# Replacements in a nanobody against ribosome-recycling factor

The target is ribosome-recycling factor from Pectobacterium atrosepticum.

Target sequence: MTNEIRKDAETRMDKCVEAFKNQINRIRTGRASPSILDGIHVEYYGSATPLRQLANVVVEDSRTLAISVFDRSLSPAVEKAIMASDLGLNPSSAGTVIRVPLPPLTEERRKDLIKVVRGEAEQGRISVRNVRRDANDKFKALLKDKAISEDEERRAQDDVQKLTDNFIKKVDVALAEKEAELMEF

Starting nanobody, numbered sequentially: QLQLVESGGGLVQAGGSLRLSCTASGSTGTMGWFRQGPGKEREFVAVINRSGDKTYYVDSVKGRFTISRDNAKNTLYLQMNSLKSEDTAVYYCAANLGIYIPRFYWGKGTRVTVSS

This is the structural model for those sequences.
Amino acid sequence: MTNEIRKDAETRMDKCVEAFKNQINRIRTGRASPSILDGIHVEYYGSATPLRQLANVVVEDSRTLAISVFDRSLSPAVEKAIMASDLGLNPSSAGTVIRVPLPPLTEERRKDLIKVVRGEAEQGRISVRNVRRDANDKFKALLKDKAISEDEERRAQDDVQKLTDNFIKKVDVALAEKEAELMEF
Amino acid sequence: QLQLVESGGGLVQAGGSLRLSCTASGSTGTMGWFRQGPGKEREFVAVINRSGDKTYYVDSVKGRFTISRDNAKNTLYLQMNSLKSEDTAVYYCAANLGIYIPRFYWGKGTRVTVSS
């Protein structure tokens, strides 16, 4: 009874930490890579077609992607697809090549990213604590129904508190690692 | 957290005009308008880059809608002219903070109803 609730809480807390890690890993500090555009699809003969099937994407330099569209009539559609995406990229055409600059990480932008990462960590901690609250509510209901003793409820609450502390520590460690990464670049 | 607040929606006769506004709580990169009609998926309408010199539109609105922005006011606009019943939708403002956070932030939407 309490073991099932505790195991469920542990699984849910792990998902909270994984969700946080996934959110902050989306924050890029890297150099130009053609893989940045892997999710871009362009309408081609009535079908949403991956950009890499319609164009050659190369790294022109560490901060610029160059796109050579096989069918040059598609260049406006390619620019539109990139602009309409959530990537925050600003493509421009020069002759037959679409260039996508990746501006450097400024000190001001770095501070903004640290604030975003810290916000995601706080949401992660809140989610972990909500799982604890739900588990404790279930233990209280079992005590009220006399399915467990007061000692059993206290021990179950202590066990879930230990889980909570461990998973919050995992959030704090992942936060510190990401902050250190952002400060290096 | 970046917040976006749309306004300017309403009921309008076919052939009429509306101007939508979206005020952001802070500086943004790319901004755009999306819409969701009754029983339809959300679709792209228009997008504008930070400097305002690049705009793109869905084909069905070209020549009728104009996207613009005022960075001093952190405000995005959509001037909608020659409205058609097909333009009836909830219109959503979207913005990103730049390449390092590949994520659109969304407003809650403003309803536009075009009556015949």

Every structure here is modeled, and every verdict on binding is a prediction from those models, not a measurement.

## Round 1

The first replacements are G29D/I99V/P102A. Binder G29 has no stable contact, I99 rests against target L89 and L102, and P102 touches target L87 while its backbone hydrogen-bonds to R26. Together they likely make a tighter binder than the starting design, so this becomes the template, the best design so far.

V99 keeps both leucine contacts and adds backbone hydrogen bonds to target R28 and G88. A102 preserves proline's contacts, and D29 grazes target N90, which loses its bond to binder N49. Smaller side chains may seat the loop better, though no replacement is isolated here.

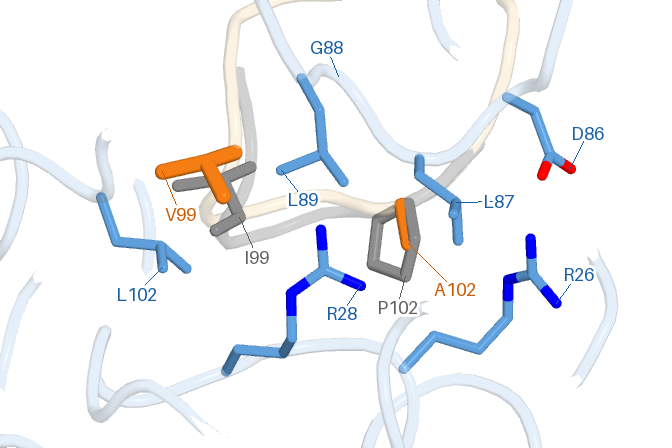
I99V and P102A near target R26, R28, G88 and L89, with old side chains gray, new ones orange and target residues blue. Dashes in these pictures mark polar contacts in a single prediction; some don't hold up in repeat predictions, and the text doesn't count them.

## Round 2

In R50G/F104R, binder R50 has no lasting partner, while F104 lies against target A84, S85 and D86. Affinity will probably stay put, and the template is unchanged.

G50 only brushes target N90. R104 hydrogen-bonds to the target backbone at M83, A84 and S85, but binder Y57 loses its bond to target K80, so gains and losses may cancel.

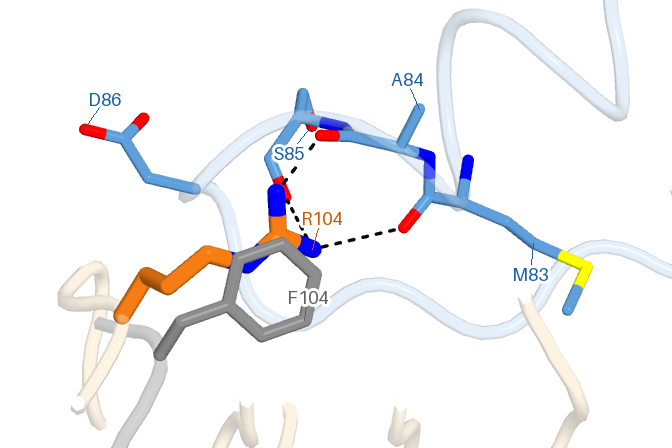
F104R beside target M83, A84, S85 and D86.

## Round 3

Next is K54N/Y56H/N96Q. Binder Y56 hydrogen-bonds to target E79 and leans on K80 and M83, while K54 skims target P91 and S92, and N96 skims G88. This binder should bind far less avidly than the template and is dropped.

No reliable bound arrangement emerges. Histidine may be too short to do tyrosine's job, but the other replacements could also contribute.

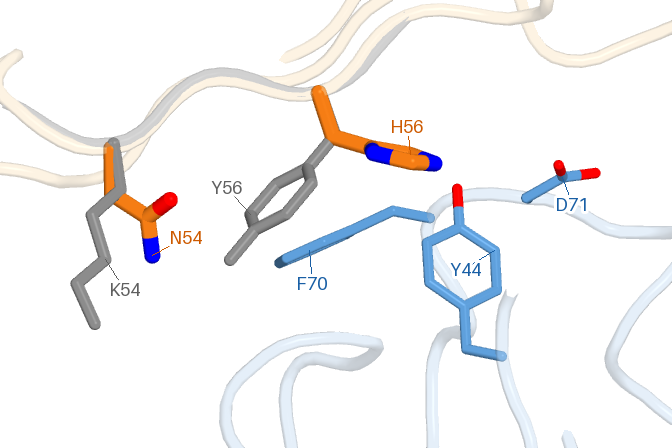
Y56H and K54N, with the old binder overlaid on the new pose near target Y44, F70 and D71.

## Round 4

S51D/F104R changes binder S51, which lacks a consistent contact, and F104, which covers target A84 through D86. The complex is predicted to form much less readily, so the template stands.

The binder's placement is uncertain. Since F104R is tolerated in round 2, suspicion falls on S51D, although the contacts don't explain why.

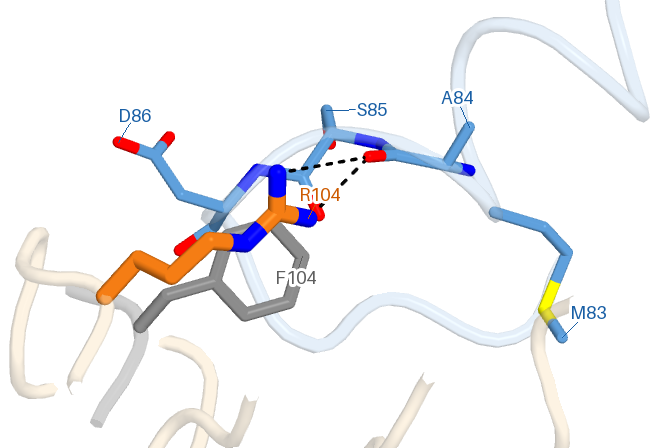
F104R with target residues M83 through D86.

## Round 5

In T30I/F104R, binder T30 only grazes target M83 and N90, and F104 again covers A84 through D86. The pair likely makes a tighter binder, and both replacements join the template.

I30 settles against target G88, L89 and N90, while R104 hydrogen-bonds to the backbone of M83, A84 and S85. Isoleucine offers more nonpolar surface and arginine suits exposed carbonyls, so either or both could supply the gain.

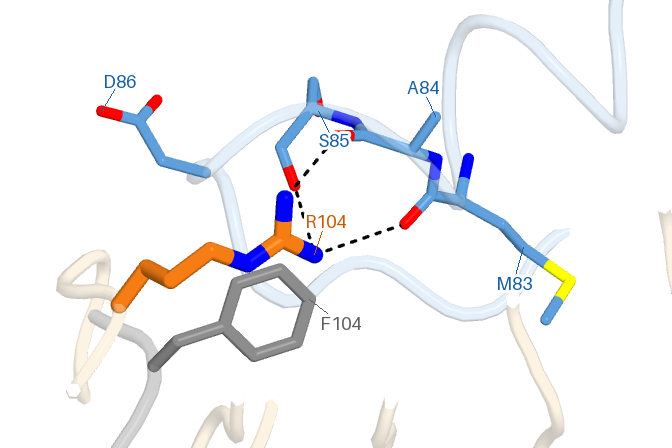
F104R alongside the target's M83 to D86 stretch.

## Round 6

Now take V99I/R103Y/R104D. Binder V99 contacts target R28 and L89, and R104 bonds to the target backbone at M83 through S85. Binder R103 forms a salt bridge with target E120, hydrogen-bonds to Q23 and touches R26. Affinity will probably decrease sharply, and nothing is kept.

There is no dependable pose to inspect. Losing both arginines plausibly hurts, especially with an aspartate introduced near target D86.

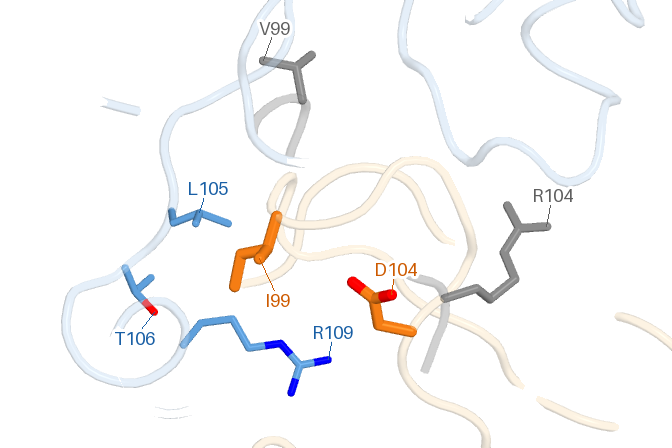
V99I and R104D, with the old binder superimposed on the new pose near target L105, T106 and R109.

## Round 7

In I30A/D53S/Y100F, binder I30 lies along target G88 through N90, and D53 has no regular partner. Binder Y100 hydrogen-bonds to the target backbone at R28, P103 and P104 and nestles against L105, R109 and L113. The variant should bind much less avidly than the template and is discarded.

Its pose is unresolved. Phenylalanine lacks tyrosine's hydrogen-bonding hydroxyl and alanine covers less surface than isoleucine, so either loss could matter.

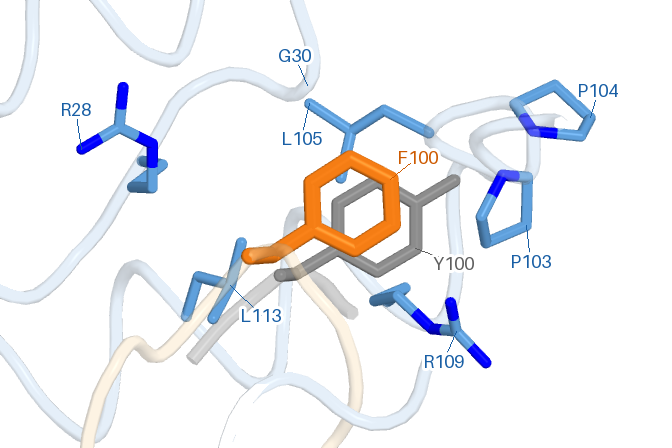
Y100F among target R28, P103, P104, L105, R109 and L113.

## Round 8

I30T/V99I/R103E alters the binder residues meeting target G88 through N90 (I30), R28 and L89 (V99), and Q23, R26 and E120 (R103). The complex is expected to form far less readily, leaving the template in place.

No trustworthy contacts emerge. Two replacements restore starting residues, while R103E puts a negative charge where target E120 would presumably repel it.

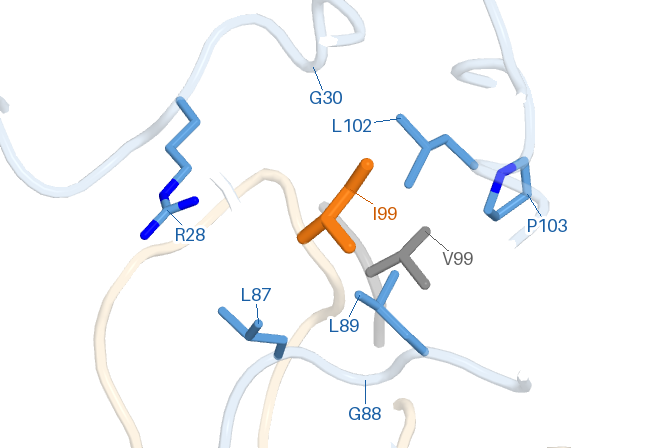
V99I near target R28, G88, L89 and L102.

## Round 9

Here V99I comes alone. Binder V99 touches target L89 and hydrogen-bonds through its backbone to R28. The replacement likely makes a looser binder, so valine stays.

I99 keeps those contacts and adds packing against target R28 and L102. However, neighboring binder Y100, while gaining target T29, loses its P104 hydrogen bond and R109 contact, and binder F44 loses target K80. The extra carbon may nudge the loop out of its preferred position.

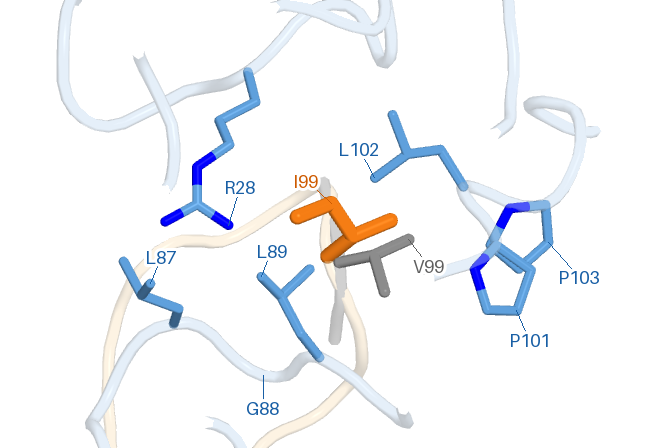
V99I surrounded by target R28, L89, L102 and P103.

## Round 10

A102G removes the methyl group from binder A102, whose backbone hydrogen-bonds to target R26. Affinity will probably remain about the same, and the template keeps alanine.

G102 still pairs with the backbone of target R26, suggesting that the main chain matters most here. Binder Y100 again loses its P104 and R109 contacts, so those losses alone probably don't explain round 9.

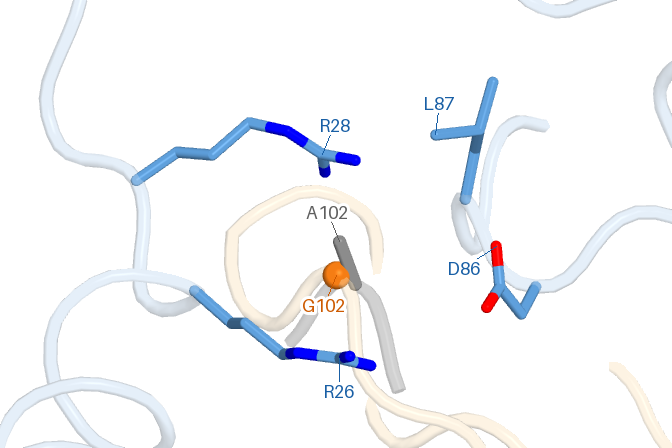
A102G beside target R26, R28, D86 and L87.

## Round 11

R104H replaces the binder arginine that touches target D86 and bonds to the backbone of M83, A84 and S85. This binder should bind more avidly than the template, and takes its place.

H104 retains the bond to target S85 and lies against S85 and D86. A compact ring that can donate a hydrogen bond may suit this loop, though the contacts alone don't explain the gain.

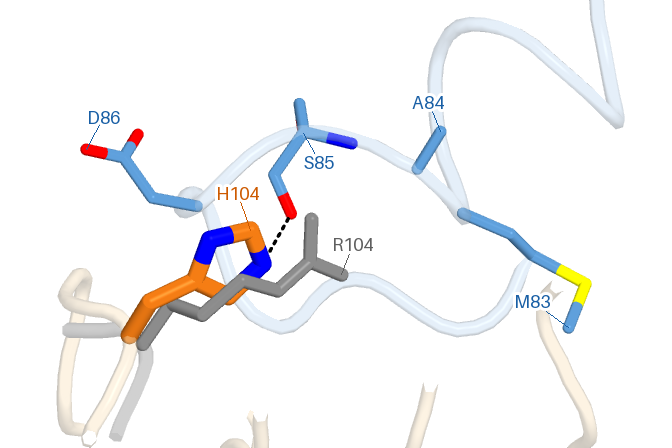
R104H next to target M83, A84, S85 and D86.

## Round 12

R103S shortens binder R103, whose side chain reaches target Q23, R26 and E120 while its backbone pairs with D86. The complex is predicted to form much less readily, so arginine remains.

The model cannot place this binder reliably. Serine is short and uncharged, which suggests that arginine's reach, its salt bridge to E120, or both are important.

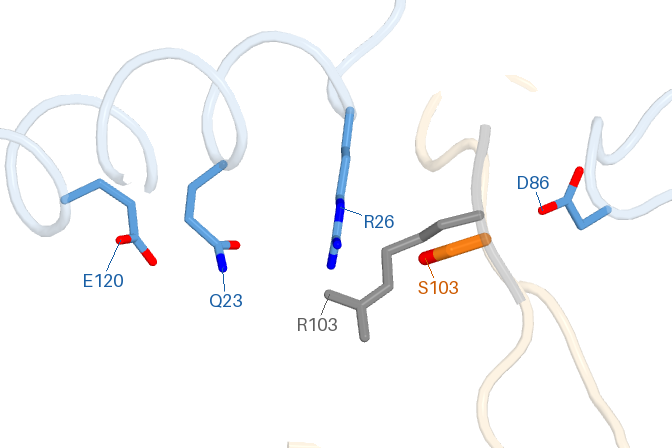
R103S with target Q23, R26, D86 and E120.

## Round 13

N96V changes binder N96, which sits against target G88. It likely makes a far looser binder and is not adopted.

No convincing pose results, and that modest contact hardly explains so large an effect. Asparagine may help shape the binding loop in a way that branched, nonpolar valine cannot.

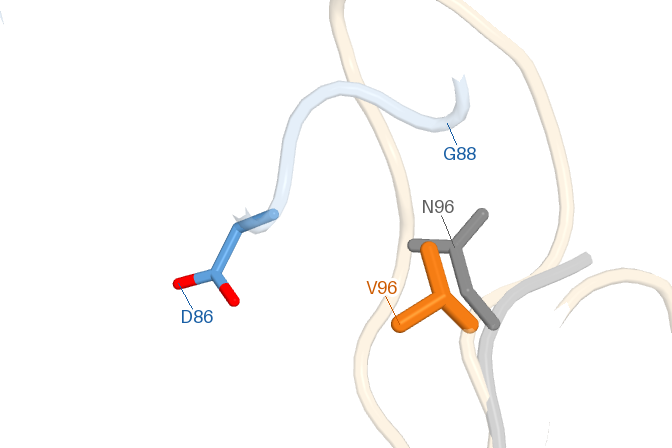
N96V, with the old binder overlaid on the new pose near target D86 and G88.

## Round 14

In V99I/A102G/R103E, binder V99 meets target R28, G88, L89 and P103, A102 meets R26 and L87, and R103 bridges to E120. Affinity will probably fall steeply, and the template holds.

The bound geometry is uncertain. Alone, V99I carries a smaller predicted cost and A102G about none, so the charge reversal is the leading suspect.

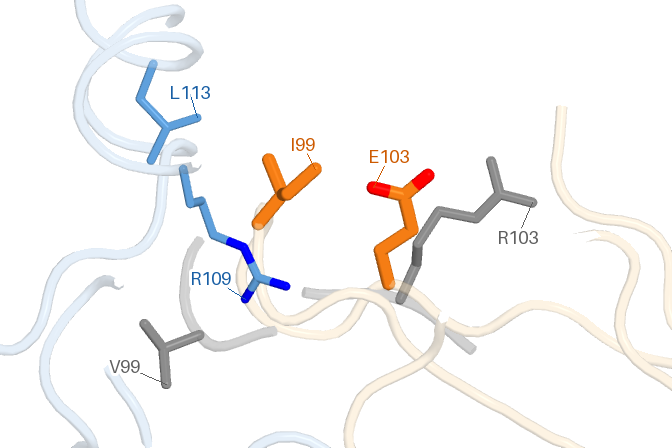
V99I and R103E, with the old binder superimposed on the new pose near target R109 and L113.

## Round 15

Next comes Y56M/Y100M/I101D. Binder Y56 contacts target P76, E79, K80 and M83, Y100 engages R28 and the region from P103 to L113, and I101 touches L113 and V116. This binder should bind far less avidly than the template and is set aside.

Without a credible pose, the cause is inferred. Methionine lacks tyrosine's ring and hydroxyl, and aspartate is a poor match for a hydrophobic helix face.

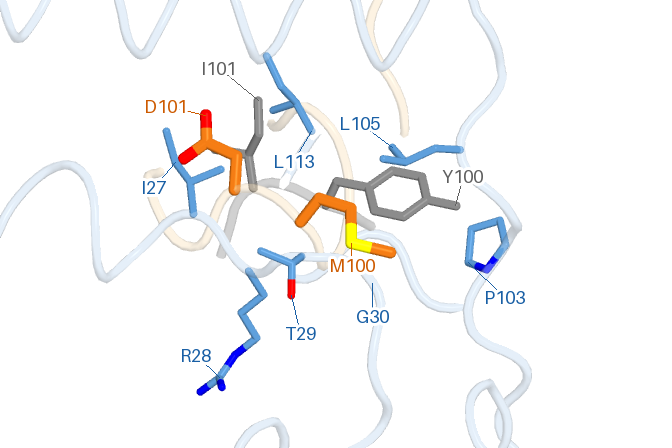
Y100M and I101D near target R28, P103, L105 and L113.

## Round 16

Y100L/A102G/R103E affects binder Y100, bonded to the target backbone at R28, P103 and P104; A102, bonded to R26; and R103, paired with E120. The complex is expected to form far less readily, so none is retained.

Placement is again unreliable. Losing tyrosine's hydroxyl and ring may compound repulsion from target E120.

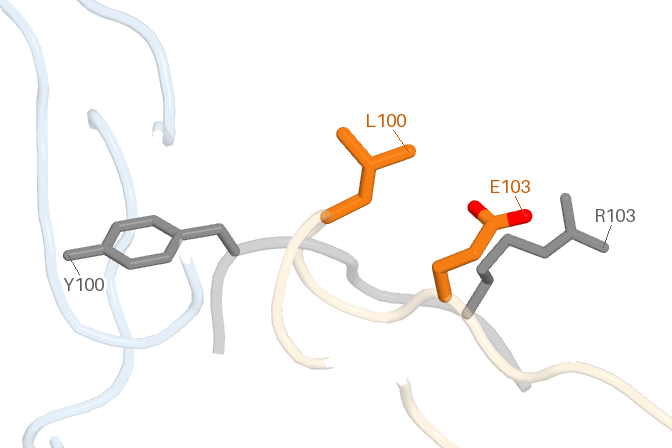
Y100L and R103E, with the old binder overlaid on the new pose and no target residue near enough to draw.

## Round 17

In D29Q/Y56W/N96M, binder D29 hydrogen-bonds to target N90, Y56 lies on the target helix around E79, and N96 touches G88. These replacements likely make a much looser binder, and the template is unchanged.

No firm pose is available. Tryptophan may crowd the helix, or losing N96 may hurt as in round 13, but the effects cannot be separated.

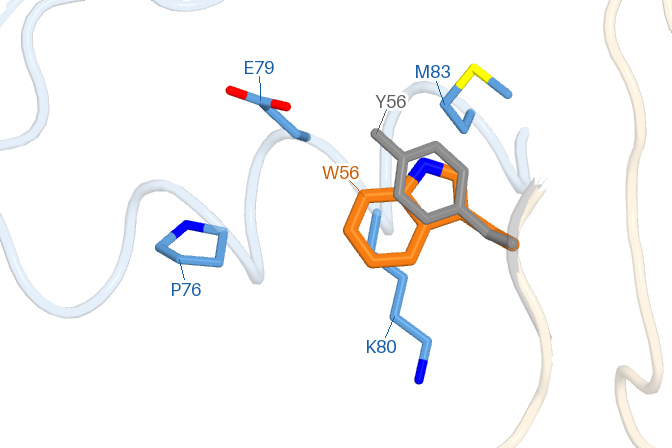
Y56W, with the old binder superimposed on the new pose near target P76, E79, K80 and M83.

## What the predictions favor

The best design carries G29D/T30I/I99V/P102A/F104H from rounds 1, 5 and 11. It is predicted to bind far better than the start, with moderate confidence in the modeled interface.

Final sequence: QLQLVESGGGLVQAGGSLRLSCTASGSTDIMGWFRQGPGKEREFVAVINRSGDKTYYVDSVKGRFTISRDNAKNTLYLQMNSLKSEDTAVYYCAANLGVYIARHYWGKGTRVTVSS

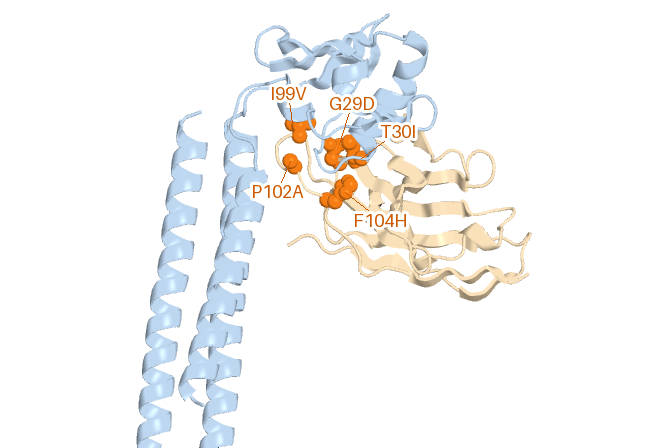
The final complex, with the target pale blue, the binder pale orange and side chains that differ from the start as orange spheres.

The predictions favor an interface built around binder positions 99 to 104. Single replacements support valine over isoleucine at 99, a long, positive arginine at 103 facing target E120, and histidine over arginine at 104, along with asparagine at nearby 96. Position 102 accepts alanine or glycine.

Evidence from combined replacements is less direct. It favors tyrosines at binder 56 and 100 for packing and hydrogen bonding, a hydrophobic residue at 101 against target L113 and V116, and binder D29 and I30 beside target N90.

The predictions argue against extra bulk at 99, valine at 96 and a short side chain at 103, and more tentatively against acidic residues at 51, 101, 103 or 104.